# Side-chain swaps in a minibinder against a Bet v I family protein

The target was a Bet v I/major latex protein domain-containing protein from Oryzeae, the rice tribe, and the sequence may represent one domain of it. The binding site centred on a glycine- and alanine-rich helical stretch, bordered by a strand and several loops.

Target: MAPVCISDERAVAVSAERLWKVILDAPAMAKVCAGLVDAVEVEGDGGPGTINTLKLNPAAEAGSIYKTRLVARDDASHTLKSEVLEAQSKVGKKLKSHSLESKLEAAGDGACVARLRVECELEEDGGALSPEQEKAIAGGYFGMLGMIEAYLVAHPEEYA

Starting binder: GPKDYLERQVDEIIDLLEKIDVSEDEFIKAGENYFSKDELKTFKKIAKELYGSKDIKKALKSPEFRKELKEFFRKHPGGYFMFLMILLELIINQ

In silico complex, binder last:
């Protein structure tokens, strides 16, 4: 029953400020992550309690939804914490609970480091994730981050 | 800088490719579940290049292969995500 904690970080080739602005613009993800995200539904004003629903491309995951509730937002530290209400997992085990915390730290020269912390509980007691399974959980988030990064690099005037 | 993201994406994909141990048919079938028709054509070309090589480790390290991956990801930004997910799934299930 103990939660699994996965922490990882990734260099991002755009400033923390630009990345912060785009990730707060949830409706834009259908454009920014075109090919993965088909539609976005937002319930709330962008502060804590806001529910974001990403409807994913059927080719990527048939009928898949990624739904979160924002728990905490700190603009000064570029920190977001969300509860994952609905998500499909590729690790072969059912996740009982799932939260995501992200923090963007400036790295100079228009770059940043995105730090990710995932806390999740598995449906099965006594089970442990392999290093490969942990990498797969983080990989989904970093893959999407890579799409956002590519978009921002290709559109330098947006979210400036 | 902004140019570095493609090199990082390619490095990640090559690192994962070094870890898979599946047949060409299994590799291609995994791609069929994720890629559109046009993306799949490029993915199949990549598979043929790798599995047709006498030395896959050398092929993975070649500048020609890196250039091909960079062009694929530049042309199809969603392709990096799909390629990443395909490889992670193959690694988990092998």

All structures and outcomes were computed, with the effect of each change inferred from a predicted interface rather than measured. The 94-residue binder faced the site mainly with helices 1 and 6. Each variant was built from and compared with the best design so far, called the parent. Residues below belong to the binder unless marked as the target's.

## The helix 1 edge and helix 6

The model suggested that R8->Q left affinity lower than before. In helix 1, R8 had formed a salt bridge with target E149 and a hydrogen bond to the backbone of target A11. The variant could not be placed reliably, perhaps because the shorter, neutral glutamine could not maintain that arrangement.

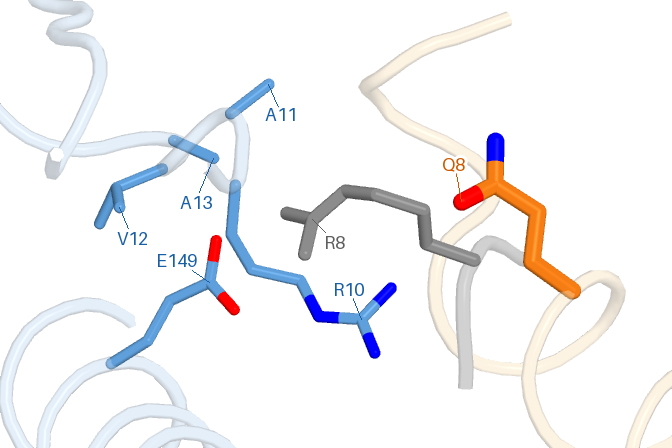
R8->Q near target R10, A11 and E149, with the old side chain gray, the new one orange and target residues blue. Throughout, dashed lines are the polar contacts of just the one model drawn; the description keeps to bonds found in a majority of the models.

K70->V and E89->D came next, and predicted binding improved greatly. Position 70, in helix 5, had no stable target contact either way, and D89 in helix 6 kept the salt bridge to target K90. Elsewhere, P77, M85 and I92 gained packing against target A150, G139 and E132, respectively, while R8 lost its packing against target A11. Helix 6 may have seated better, but neither swap could be credited alone. This variant became the parent.

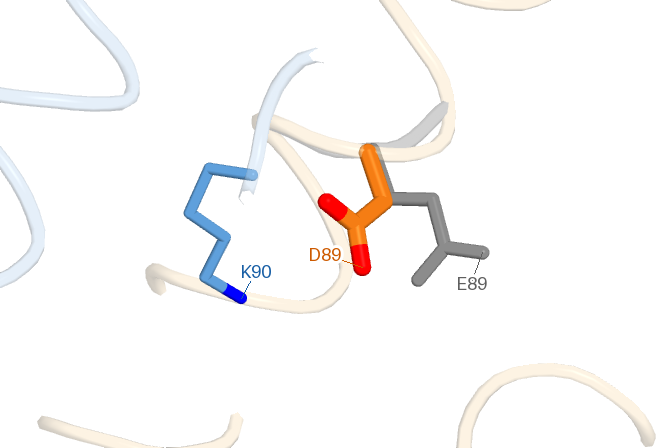
E89->D beside target K90.

Where Q9->L and P77->H were made, predicted affinity fell steeply. Position 9 only grazed the target in either form. At the start of helix 6, P77 had rested on target A150, whereas histidine met target M147, and contacts shifted further along the helix.

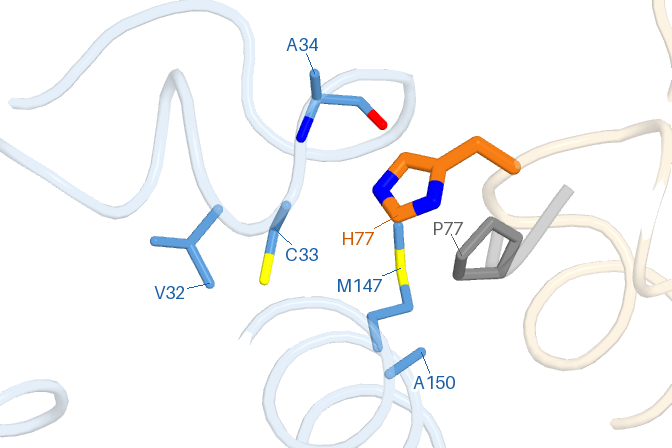
P77->H near target M147 and A150.

The computed effect of M82->V with M85->Y was strongly unfavorable. M82 had brushed target G35 and L36, and M85 had lain across target G139 and G140. No dependable binding mode emerged. A rigid ring may fit that flat glycine patch less well than flexible methionine, although the valine could also have contributed.

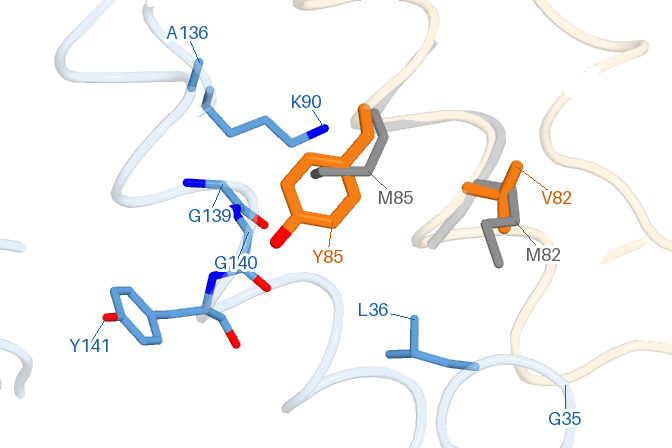
M82->V and M85->Y, overlaid on the parent's pose, near target G35, L36, G139 and G140.

For the binder carrying P77->L, predicted association was heavily disfavored relative to the parent. Replacing the proline that sat against target A150 was enough to leave the placement uncertain. Its compact ring probably suited the space, or its rigid backbone helped start the helix.

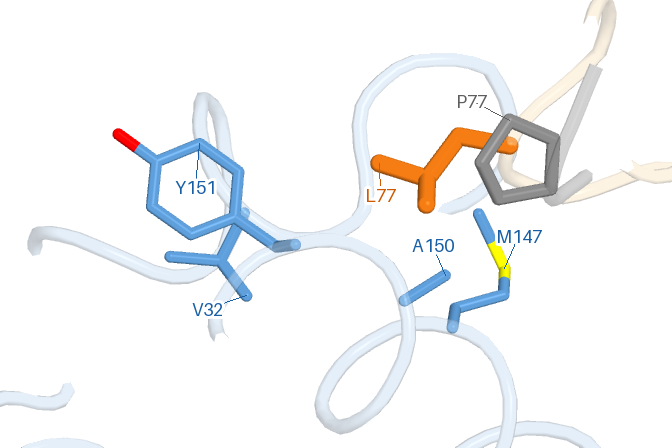
P77->L, overlaid on the parent's pose, near target M147 and A150.

## Helix 2 and the loop-facing side of helix 6

Judged against the parent, the Y34->F variant's modelled hold was neither firmer nor looser. Removing the hydroxyl cost this helix 2 residue its hydrogen bond to target K90, and the ring packed against target A60 instead. The bond appeared dispensable, and the parent was retained.

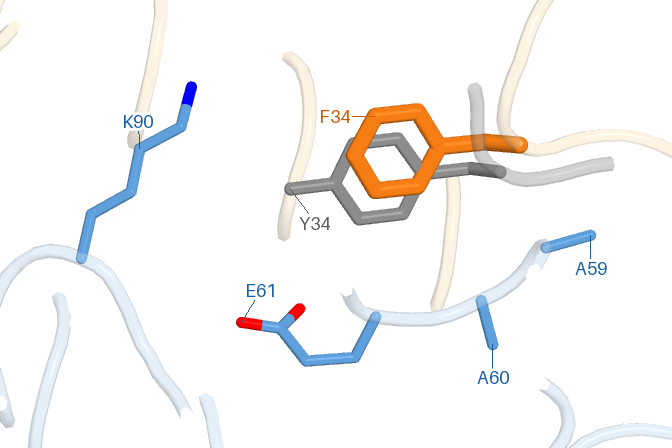
Y34->F near target A60 and K90.

The model suggested that E12->Q with M82->K left affinity far lower. E12, in helix 1, had paired with target R10, and M82 had lightly touched target G35 and L36. The resulting complex was poorly defined. Either losing the salt bridge or placing a charge by a nonpolar loop could have been responsible.

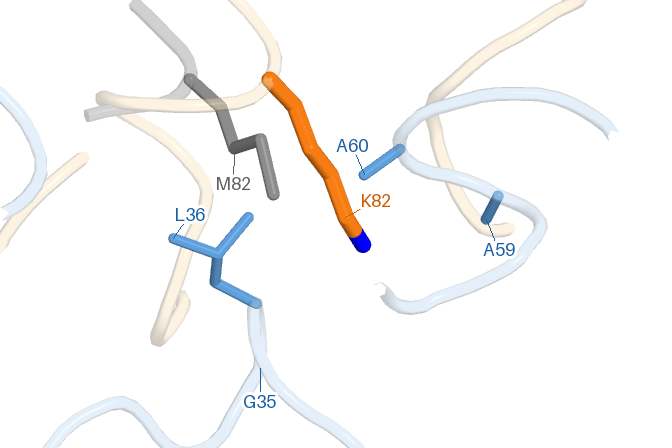
M82->K near target G35, L36 and A60.

With N33->S and I92->S, predicted binding worsened sharply. Position 33 remained marginal, near target A59. At the end of helix 6, I92 had packed against target E132 and Q133, which the small serine scarcely reached. The contact of P77 with target A150 and the salt bridge from D89 to target K90 also disappeared, suggesting a loosened helix.

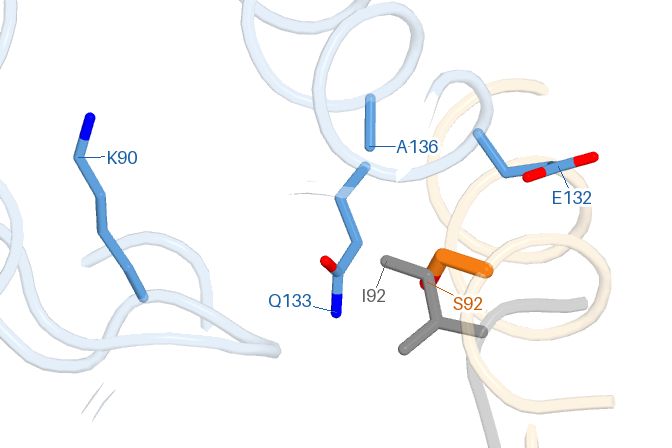
I92->S near target E132 and Q133.

Where F81->Y was made, predicted affinity climbed. In helix 6, tyrosine kept the ring's contacts with target L36, G143 and M147 but gave up those with target G140 and M144. These contacts did not explain the gain. The variant became the parent.

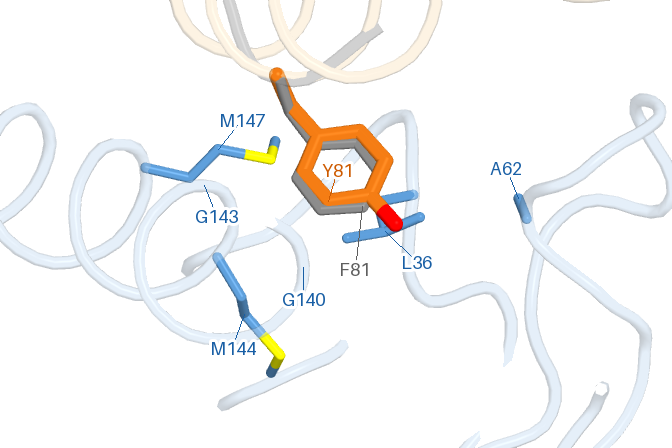
F81->Y among target L36, G143 and M147.

The computed effect of N33->H with P77->Y was highly unfavorable. N33 had rested against target A60 and P77 against target A150, but both new rings made only glancing contact with the target. L84 and M85 also lost target G139, consistent with a bulky residue at 77 disturbing helix 6.

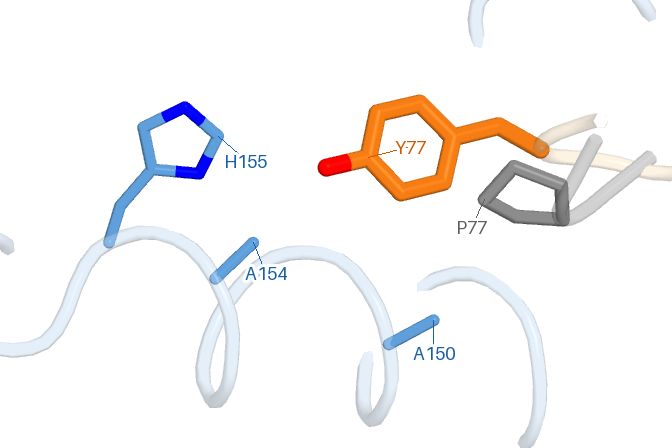
P77->Y near target A150, A154 and H155.

For the binder carrying P2->A and Y34->L, predicted association was much weaker than the parent's. Alanine still met target V153, while leucine traded the hydrogen bond to target K90 for packing against target A60. Phenylalanine had made that trade harmlessly, so the cost more likely came from losing the aromatic ring or the proline.

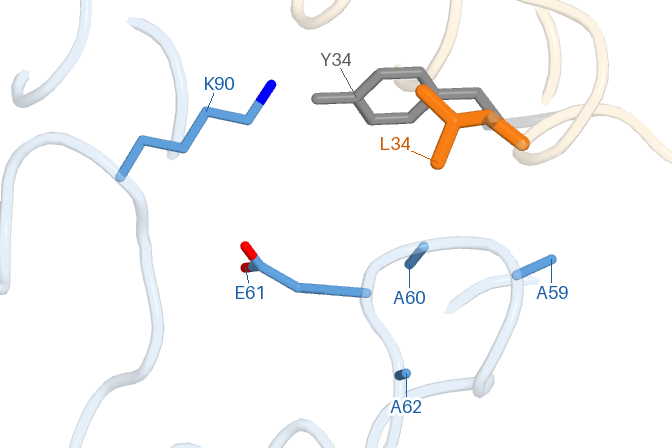
Y34->L near target A60 and K90.

## Along the target's helical face

Against the parent, the variant with Y5->K and Y80->H had a far looser predicted hold. Y5, in helix 1, had covered target E149, A150 and V153, and Y80, in helix 6, had lain over target G143 and G146. The model found no convincing placement, plausibly because these more polar replacements covered the shallow surface poorly.

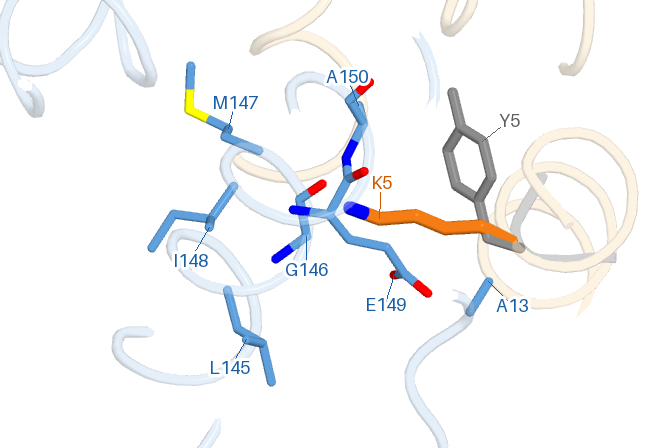
Y5->K, overlaid on the parent's pose, near target G146, E149 and A150.

The model suggested that R8->Y with Y80->G left affinity greatly reduced. Tyrosine could not supply arginine's charge to target E149, and glycine left no side chain to cover target G143 and G146. The docking became uncertain, and the two effects could not be separated.

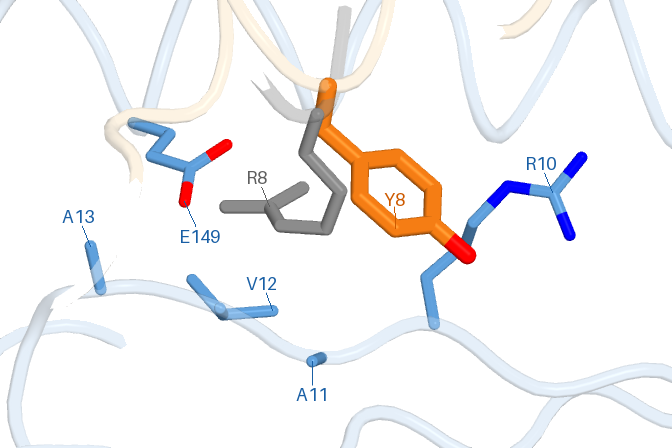
R8->Y, overlaid on the parent's pose, near target A11 and E149.

With G78->E and I86->T, both in helix 6, predicted binding improved. G78 had only skimmed target M147, whereas glutamate packed against target G35 and M147, and P77 also reached target M147. Position 86 made no lasting target contact. Y34 and D89 lost their polar bonds to target K90, and M85 lost target G139. The added packing may have outweighed these losses, though neither swap was tested alone. This variant became the parent.

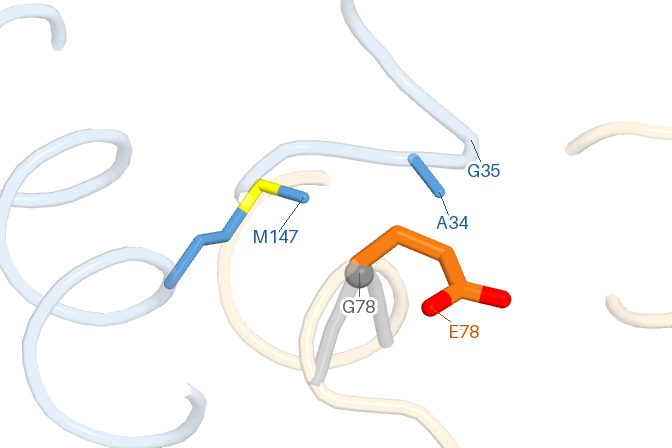
G78->E near target G35 and M147.

Where R8->H and I92->E were made, predicted affinity dropped steeply. Histidine lay against target R10 without the salt bridge to target E149. Glutamate hardly touched target K90 and Q133, where isoleucine had packed against target E132 and Q133. The binder shifted, with P2 and Y5 leaving target V153 and Y5 moving toward target R10 and F142.

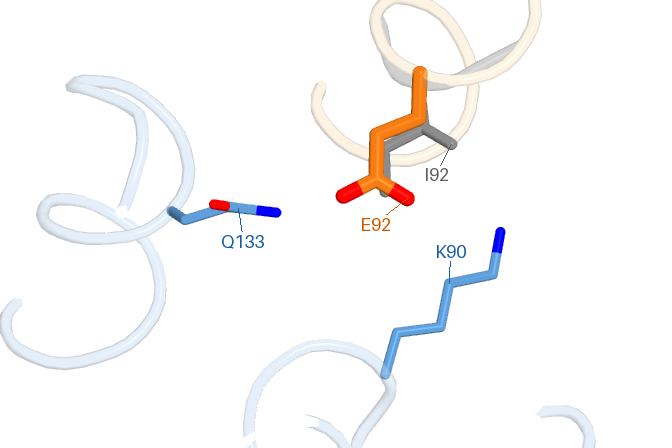
I92->E near target K90 and Q133, with the parent overlaid on the new pose.

The computed effect of Y81->F with I92->V was roughly neutral. Phenylalanine gave up a hydrogen bond that Y81 made to target E61 in this parent, but regained target G140 and M144. Valine preserved the packing against target E132 and Q133. The swaps may have been individually mild or may have offset each other, and the parent was kept.

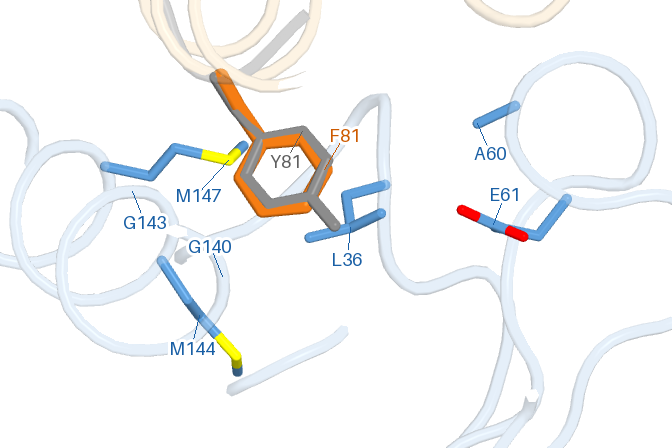
Y81->F near target E61, G140, M144 and M147.

For the binder carrying Y5->W and P77->I, predicted association was strongly disfavored. Y5 and P77 had both touched target A150, and the larger pair yielded no reliable arrangement. Given the earlier leucine result, losing the proline might have sufficed, so tryptophan's own effect remained unknown.

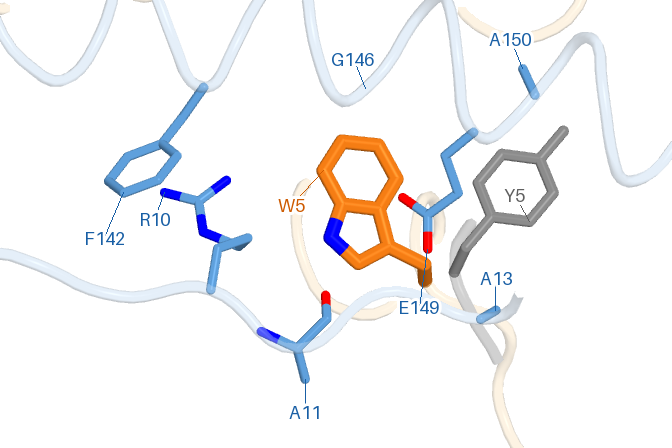
Y5->W, overlaid on the parent's pose, near target E149 and A150.

Compared with the parent, the variant with M85->K and I91->V had a much looser predicted hold. M85 had rested on target G140 and I91 on target E132, and the variant's position was unresolved. Burying a charge against glycine was a plausible cause, though shortening I91 may have added to it.

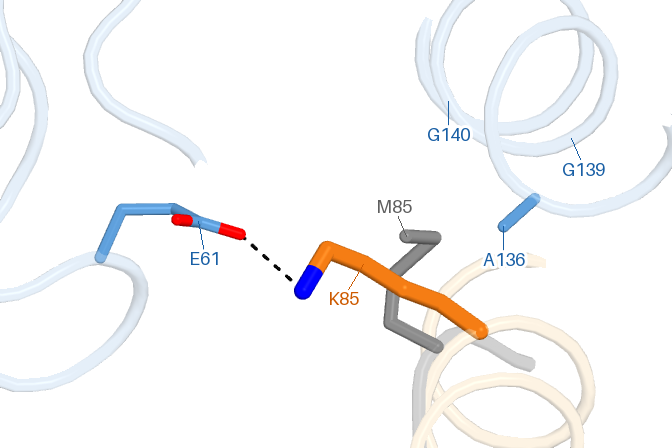
M85->K near target G139 and G140.

## The resulting interface

The best design carried K70->V, G78->E, F81->Y, I86->T and E89->D. It had a confidently modelled interface and was predicted to bind far better than the starting binder.

Final binder: GPKDYLERQVDEIIDLLEKIDVSEDEFIKAGENYFSKDELKTFKKIAKELYGSKDIKKALKSPEFRKELVEFFRKHPEGYYMFLMTLLDLIINQ

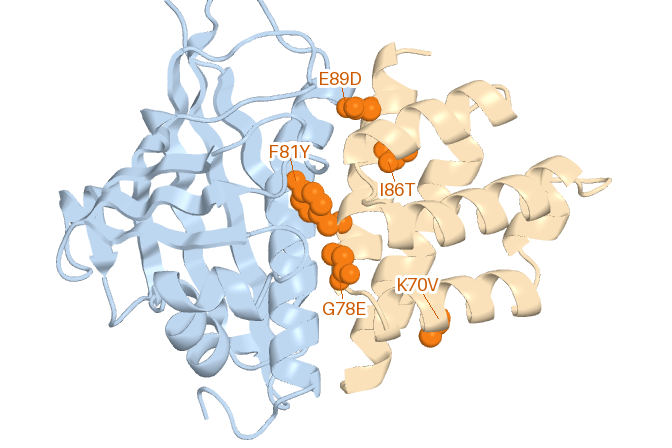
The final complex, with the target pale blue, the binder pale orange and side chains that differ from the start as orange spheres.

The predictions favored covering the target's small helical residues with largely nonpolar side chains: Y80 and Y81 over target G143, and L84, M85 and L88 over target G139, G140 and A136. At one end of helix 6, they favored compact P77 against target A150, with E78 reaching target G35 and M147. At the other, I91 and I92 packed against target E132, and a branched nonpolar side chain, isoleucine or valine, suited position 92.

In helix 1, the favored arrangement placed P2 and Y5 against target V153, with R8 paired to target E149 and E12 to target R10. Either tyrosine or phenylalanine served at 34, and the side-chain hydrogen bond and salt bridge to target K90 appeared expendable.

The predictions argued against replacing P77 or R8, each supported by a single swap. On the weaker evidence of paired swaps, they also disfavored lysine at 82 or 85, a ring at 85, polar residues at 92, and losing the tyrosines at 5 and 80.